# Antibody recognition of a SnoaL-like domain

The surface this antibody Fv covers on its target, a SnoaL-like domain-containing protein from Alphaproteobacteria, has two neighboring parts. One is a polar loop between two strands, met mainly by the heavy chain (HC). The other is a largely helical patch of aromatic and acidic residues, met by the light chain (LC).

Target sequence: MASIRDRLNNLARDYAIAWSSGEPEAVAEFYAPDGQITINRGEPLQGRPAIAEMAKGFYAEFPDLEVRCDMMRWAGNHAIFVWTLEGHHSQTGNHVVTRGWEEWELTPDFKVQTSLGWFDADDYQRQIDGA

Starting design: VH: EVQLVQSGAEVKKPGASVKVSCKASGYIFTKLAIHWVRQAPGQGLEWIGGIIPKYGYPIYRRKFQGRVTMTADTSTSTVYMELSSLRSEDTAVYYCARGEPHGGFYWGQGTLVTVSS VL: DVQVTQSPSSLSASVGDRVTITCRSSQSLINFLGKNRLSWYLHKPGKAPQLLIYEGSSRESGVPDRFSGSGSGTDFTLTISSLQPEDFATYYCMQLVGFPWTFGQGTKVEIK

Folding the sequences together gives this model.
């Protein structure tokens, strides 16, 4: 498993495992030290401390959060990580299953330099509400 | 009409345990999470933890870890909070609260627990 | 832990006064969807807390227009435009962005 394909598929799988671990710092370590993520064109979250706080926020909403890698595609250091997020919302108790993706720019050592995340926020909220 | 009806006031000695009940009606019990919040005399509100009744997933504030147990009985639509090793500073009104969308809660009437020798 | 601090701790006011209460957070309360995870509650002794404002600025159904919430991120304000006799109570802000969920220490609004 030494090919670039194998490395990128392992990165995507391991990132999903890190998200499912409930450990905010495990998620943040996939990013470059100055890496960033933007979700649904919101404010960029810059640097590992901010990314760890973002992950901590997800775990506060879904204490049983699971993330799965559905697909990984790439062209050079540009990649698309397609995911499914699942859990029970801490506020309402309703089951949420939502799909989305992250568009990555990777460093030469396979850290996420930038991520653009996207998912259907209205559908997400409807599931939290129990619709 | 949604209702959360809590058990009556309790008087306990230090070192004992108390178990407060919260009976839910007027909605699908398994659909919404129930949380517990307390207020000691002259103090602010303090979140204790919560439970998702369908799955029995308790989440406890670290301060109470090891002393609190939250359970749900779906056959009676009732959530319980048990607090052990009671101290005088555990004297408080204990509220159950159903999680609402958008960050709100619908609250029970409260249960006074007094811990005194 | 996310710390939320209210100011003032107490105040004295008369019926008809404008009252302003602030809540400051140690970190941003904006979640990944851009929503402010902050609520305001009114609490009277012997009664359940009552939700007034959710998501920083949205008034709960049935709450009078004299209550309004403003602010975003780390600094939030609850305003009562014309204080009524039933508004003498303790007010709390609550953050829901991270565990443990925490309340401000409360602001007691007393009759002057």
């Amino acid at each position: 498993m030494a090919s670039i394909r194998d490395r990128l598929n392992n990165l995507a799988r391991d990132y999903a495992i890190a998200w499912s671990s409930g450990e905010p710092e495990a998620v943040a370590e996939f990013y470059a030290p100055d890496g960033q993520i933007t979700i649904n064109r919101g404010e960029p979250l810059q640097g590992r401390p901010a990314i760890a706080e973002m992950a901590k926020g997800f775990y506060a909403e879904f204490p049983d959060l699971e993330v799965r890698c559905d697909m990984m595609r790439w062209a050079g250091n540009h990649a698309i990580f397609v995911w499914t997020l699942e859990g029970h919302h801490s506020q309402t108790g309703n089951h949420v299953v939502t799909r989305g993706w992250e568009e990555w720019e990777l460093t030469p050592d396979f850290k996420v330099q930038t991520s653009l995340g996207w998912f259907d926020a209205d559908d997400y909220q409807r599931q939290i509400d129990g619709a | 009409e949604v209702q959360l009806v809590q058990s009556g006031a309790e008087v306990k000695k230090p070192g004992a345990s108390v178990k407060v009940s919260c009976k839910a009606s007027g909605y699908i019990f398994t659909k919404l999470a129930i949380h517990w919040v307390r207020q000691a005399p002259g103090q602010g509100l303090e979140w204790i933890g919560g439970i998702i009744p369908k799955y029995g997933y308790p989440i406890y504030r670290r301060k109470f870890q090891g002393r609190v147990t939250m359970t749900a009985d779906t056959s009676t639509s009732t959530v319980y909070m048990e607090l052990s090793s009671l101290r005088s500073e555990d004297t408080a009104v204990y509220y159950c609260a159903r999680g609402e969308p958008h960050g709100g809660f619908y609250w029970g009437q409260g249960t006074l627990v007094t811990v005194s020798s | 832990d996310v710390q939320v601090t209210q100011s003032p701790s107490s105040l004295s006011a008369s019926v008809g006064d404008r009252v302003t209460i602030t809540c400051r957070s140690s970190q941003s309360l904006i979640n990944f969807l851009g929503k402010n995870r902050l609520s305001w509650y009114l609490h009277k002794p012997g009664k359940a807390p009552q939700l007034l404002i959710y998501e920083g600025s949205s008034r709960e159904s049935g709450v009078p227009d004299r209550f309004s919430g403003s602010g975003s991120g780390t600094d939030f304000t609850l305003t009562i435009s014309s204080l009524q006799p039933e508004d003498f109570a303790t007010y709390y802000c609550m953050q829901l962005v991270g565990f443990p969920w925490t309340f401000g220490q409360g602001t007691k609004v007393e009759i002057k």

Numbering runs sequentially along each chain, without an antibody numbering scheme. All structures and binding effects here are computed, and none is measured. Each variant is built on, and compared with, the best design so far, called the reference.

## Around target E61, P63 and S90

The first variant combines I to Y at HC position 59 with N to Y at LC position 31. The isoleucine rests against target P63, and the asparagine hydrogen-bonds to target E61. Predicted target engagement is comparable to that of the reference, which stays unchanged. HC Y59 keeps the P63 contact, reaches target S90 and hydrogen-bonds to its backbone, while LC Y31 only grazes E61. Hydrogen bonds to target E53, Q91 and G130 are lost elsewhere, so gains and losses may cancel.

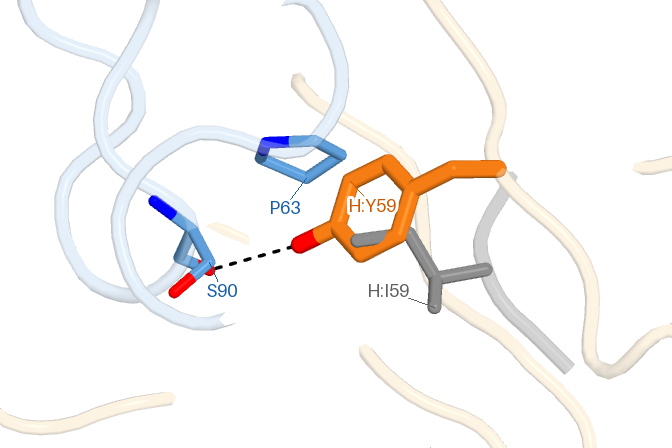
I to Y at HC position 59 beside target P63 and S90, with the old side chain gray, the new one orange and target residues blue. Throughout, dashed lines are the polar contacts of just the one model drawn; the text counts only contacts that most of the models share.

A single edit, N to R at LC position 31, replaces the same hydrogen-bonding partner of target E61. The complex is predicted to be far less tightly bound than the reference. No reliable pose emerges to explain why. Since tyrosine is tolerated in the paired variant, arginine's charge or shape may matter more than the missing asparagine.

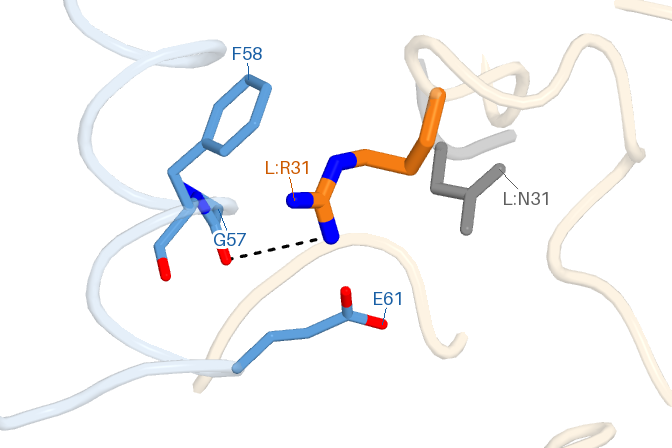
N to R at LC position 31, with target G57, F58 and E61.

W to R at LC position 101 replaces an indole that lies against target S90. Provided this edit is present, the binder's hold is expected to loosen greatly. The variant cannot be placed with confidence, but a flexible, charged chain is plausibly a poor substitute for a broad, rigid ring.

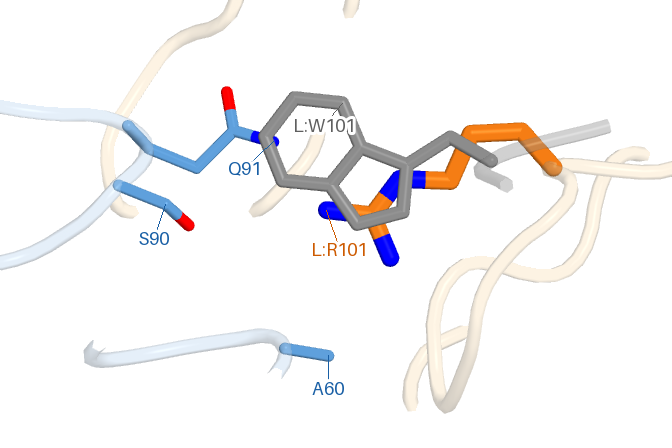
W to R at LC position 101, with target A60, S90 and Q91.

## The heavy chain along target S90 to T92

L to R at HC position 32 alters a residue that touches target T92 and shares a backbone hydrogen bond with it. With this edit, the binder is predicted to hold the target far more firmly, and the variant becomes the reference. Arginine keeps both interactions, while HC G104 loses its hydrogen bond to target Q91, so the contacts do not explain the gain. A polar side chain may suit these surroundings better than leucine.

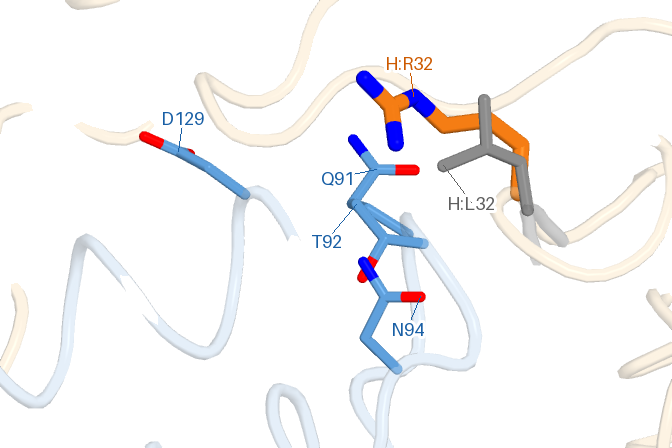
L to R at HC position 32, with target Q91, T92, N94 and D129.

G to P at HC position 99 comes together with G to L at HC position 103. The first glycine brushes target Q91, and the second hydrogen-bonds to it through the backbone. The change severely hurts predicted binding, leaving no dependable pose. Glycine permits turns and close approaches that other residues resist, so either edit could distort this loop.

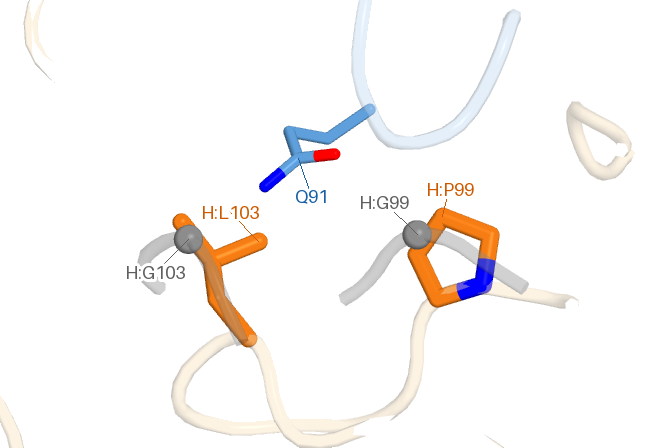
G to P at HC position 99 and G to L at HC position 103 near target Q91, laid onto the reference pose.

E to Y at HC position 100 changes a residue that only skims target Q91 and T92 in the reference. Under this edit, computed binding is far worse. The placement is uncertain, and such slight contacts do not account for the loss. Glutamate may instead help maintain the loop's shape.

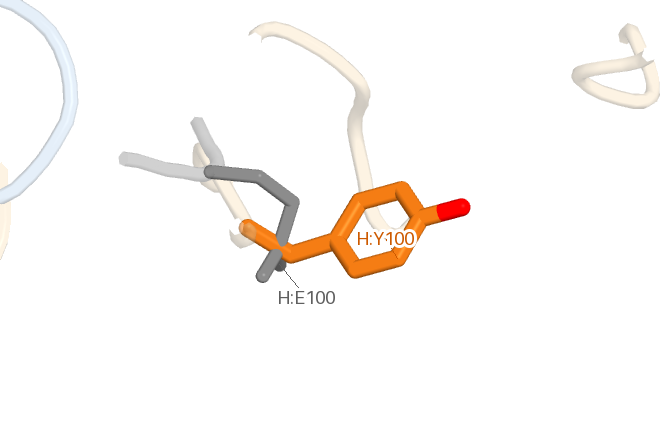
E to Y at HC position 100, laid onto the reference pose, with no target residue close enough to draw.

Another variant pairs A to L at HC position 33 with H to T at HC position 35. The alanine sits against target Q91 and forms backbone hydrogen bonds with Q91 and T92, while the histidine bonds to the backbone of target S90. The predicted effect on target engagement is a large reduction, with no trustworthy pose. Leucine may crowd the loop, or threonine may be too short to reach it, but the two effects cannot be separated.

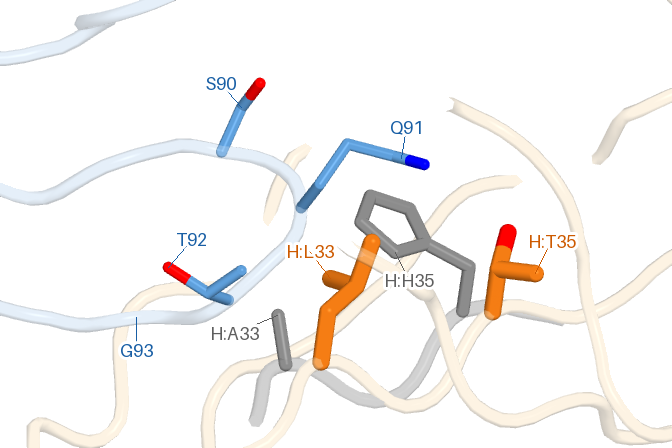
A to L at HC position 33 and H to T at HC position 35, with target S90, Q91, T92 and G93.

## The CDR1 loops and their neighbors

L to F at LC position 33 enlarges a side chain nestled against target F119 and Y124. The modelled complex is far less tightly bound than the reference, and its geometry is uncertain. Although both side chains are hydrophobic, a rigid ring may not fit where leucine does.

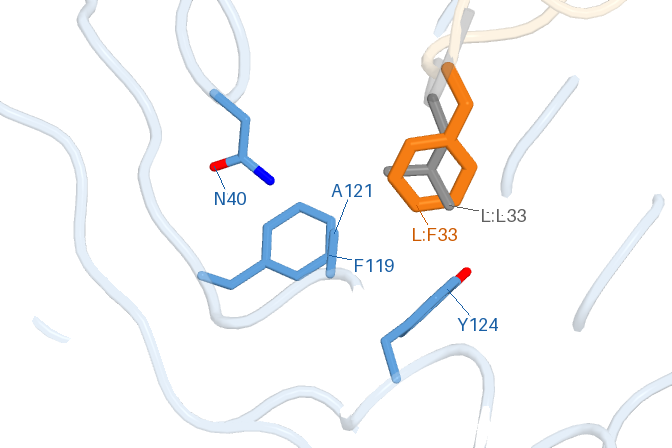
L to F at LC position 33, with target N40, F119, A121 and Y124.

A to V at HC position 33 adds bulk to the alanine whose backbone pairs with target Q91 and T92. Provided valine is present, the binder's hold is expected to tighten, and this variant becomes the reference. Valine fits against target S90, Q91 and T92, keeping the backbone bond to Q91 but not to T92. Hydrogen bonds to target E53 and G130 also disappear. The small branched side chain probably repays these losses by filling space along the loop.

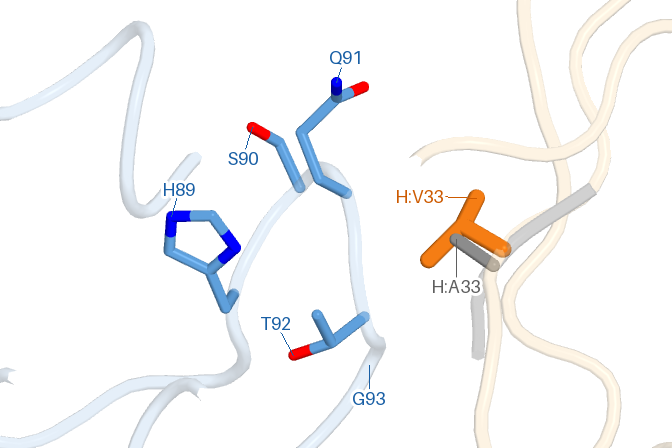
A to V at HC position 33, with target H89 through G93.

K to Q at HC position 31 accompanies H to Y at HC position 35. The lysine has only glancing contact with target T92 and N94, whereas the histidine hydrogen-bonds to the backbone of target S90. With these edits, the binder is predicted to hold the target far less firmly. Both new residues reproduce those contacts, yet HC V33 loses its packing against S90, and HC V33 and G103 lose backbone bonds to target Q91. The larger tyrosine may wedge the loop away, though neither edit is tested alone.

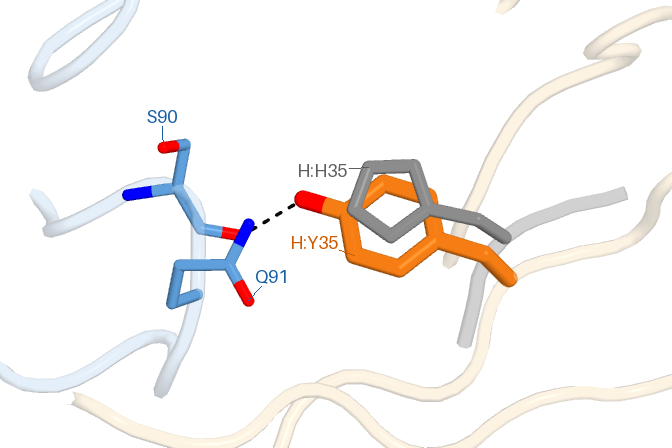
H to Y at HC position 35, with target S90 and Q91.

R to K at LC position 37 is combined with G to A at LC position 98. The arginine forms a salt bridge with target E61, and the glycine lightly touches target K56 and A60. The change helps predicted binding, and both edits pass into the reference. Lysine retains the salt bridge and alanine remains at the margin, so the contacts reveal neither the cause of the gain nor which edit supplies it.

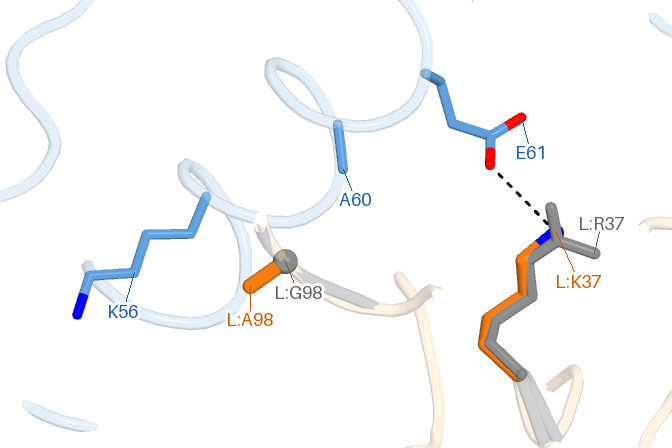
R to K at LC position 37 and G to A at LC position 98, with target K56, A60 and E61.

## Backbone contacts at target Q91 and T92

G to K at HC position 104 puts a long side chain on a residue whose backbone hydrogen-bonds to target Q91 in the current reference. Under this edit, predicted binding is far worse. Lysine scarcely meets Q91, and HC R32 and V33 lose their backbone bonds to the target loop. The added bulk seems to disturb how the whole loop is seated.

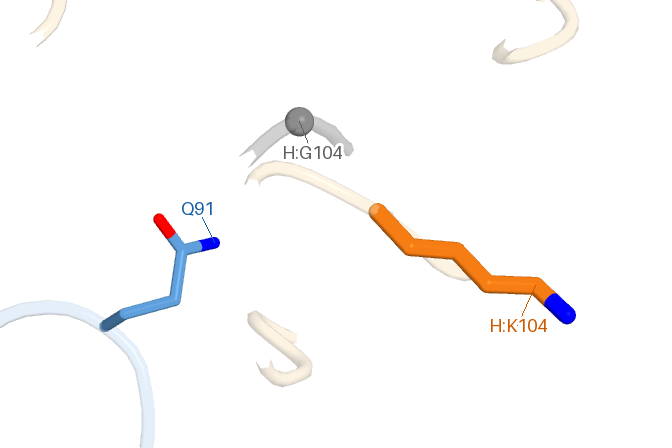
G to K at HC position 104, with target Q91.

R to H at HC position 32 replaces the arginine that lies against target T92 and pairs with its backbone. Computed target engagement is about the same, and the reference keeps arginine. Histidine preserves the backbone bond without the packing. Its similar performance suggests that polarity, more than arginine's particular reach, underlies the advantage over leucine.

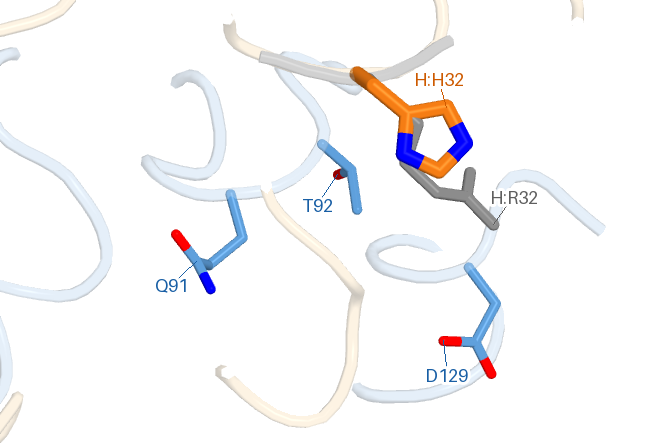
R to H at HC position 32, with target Q91, T92 and D129.

## Around target F58, F119 and Y124

F to R at LC position 32 replaces a ring surrounded by target G57, F58, E61, F119 and Y124. The complex is predicted to be far less tightly bound than the reference. Arginine still touches F58 and forms a salt bridge with E61, but LC K37 loses its own bridge, and HC G104 and F105 lose contacts with target Q91. The edit apparently sacrifices aromatic packing while merely exchanging one ion pair for another.

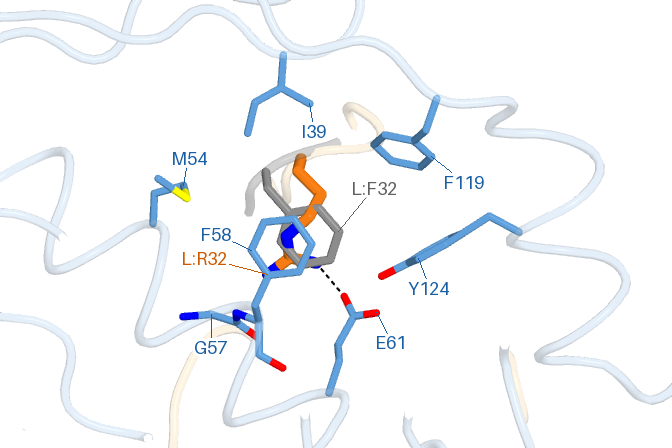
F to R at LC position 32, with target I39, M54, G57, F58, E61, F119 and Y124.

## The interface as a whole

The best design carries HC R32 and V33 with LC K37 and A98. It is predicted to bind far better than the starting design, and its interface is modelled with confidence.

Final design: VH: EVQLVQSGAEVKKPGASVKVSCKASGYIFTKRVIHWVRQAPGQGLEWIGGIIPKYGYPIYRRKFQGRVTMTADTSTSTVYMELSSLRSEDTAVYYCARGEPHGGFYWGQGTLVTVSS VL: DVQVTQSPSSLSASVGDRVTITCRSSQSLINFLGKNKLSWYLHKPGKAPQLLIYEGSSRESGVPDRFSGSGSGTDFTLTISSLQPEDFATYYCMQLVAFPWTFGQGTKVEIK

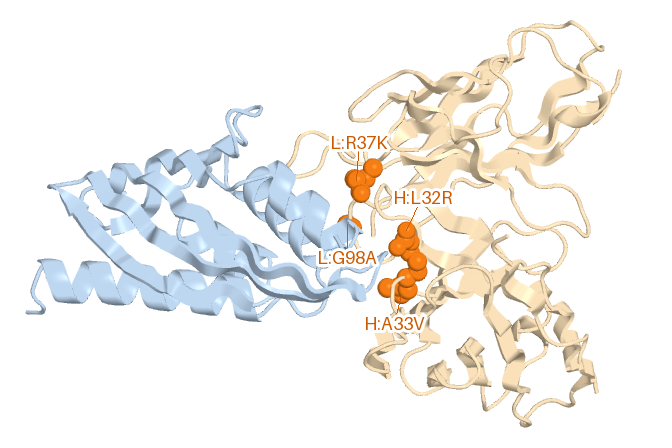
The whole final complex, with the target pale blue, the binder pale orange and side chains that differ from the start as orange spheres.

Along target S90 to T92, the predictions favor a close fit secured by backbone hydrogen bonds. On the HC, that means arginine or histidine at 32, a small branched valine at 33, histidine at 35, glutamate at 100 and glycine at 104, probably with glycines at 99 and 103 as well. LC W101 adds a broad ring against target S90.

On the helical patch, they favor an aromatic ring at LC 32 and leucine at LC 33, both against target F119 and Y124. Lysine at LC 37 supplies the charge opposite target E61 and is favored as a pair with alanine at LC 98. The predictions argue against arginine at LC 31, 32 or 101, phenylalanine at LC 33, and large additions of bulk where the HC closes around the target loop.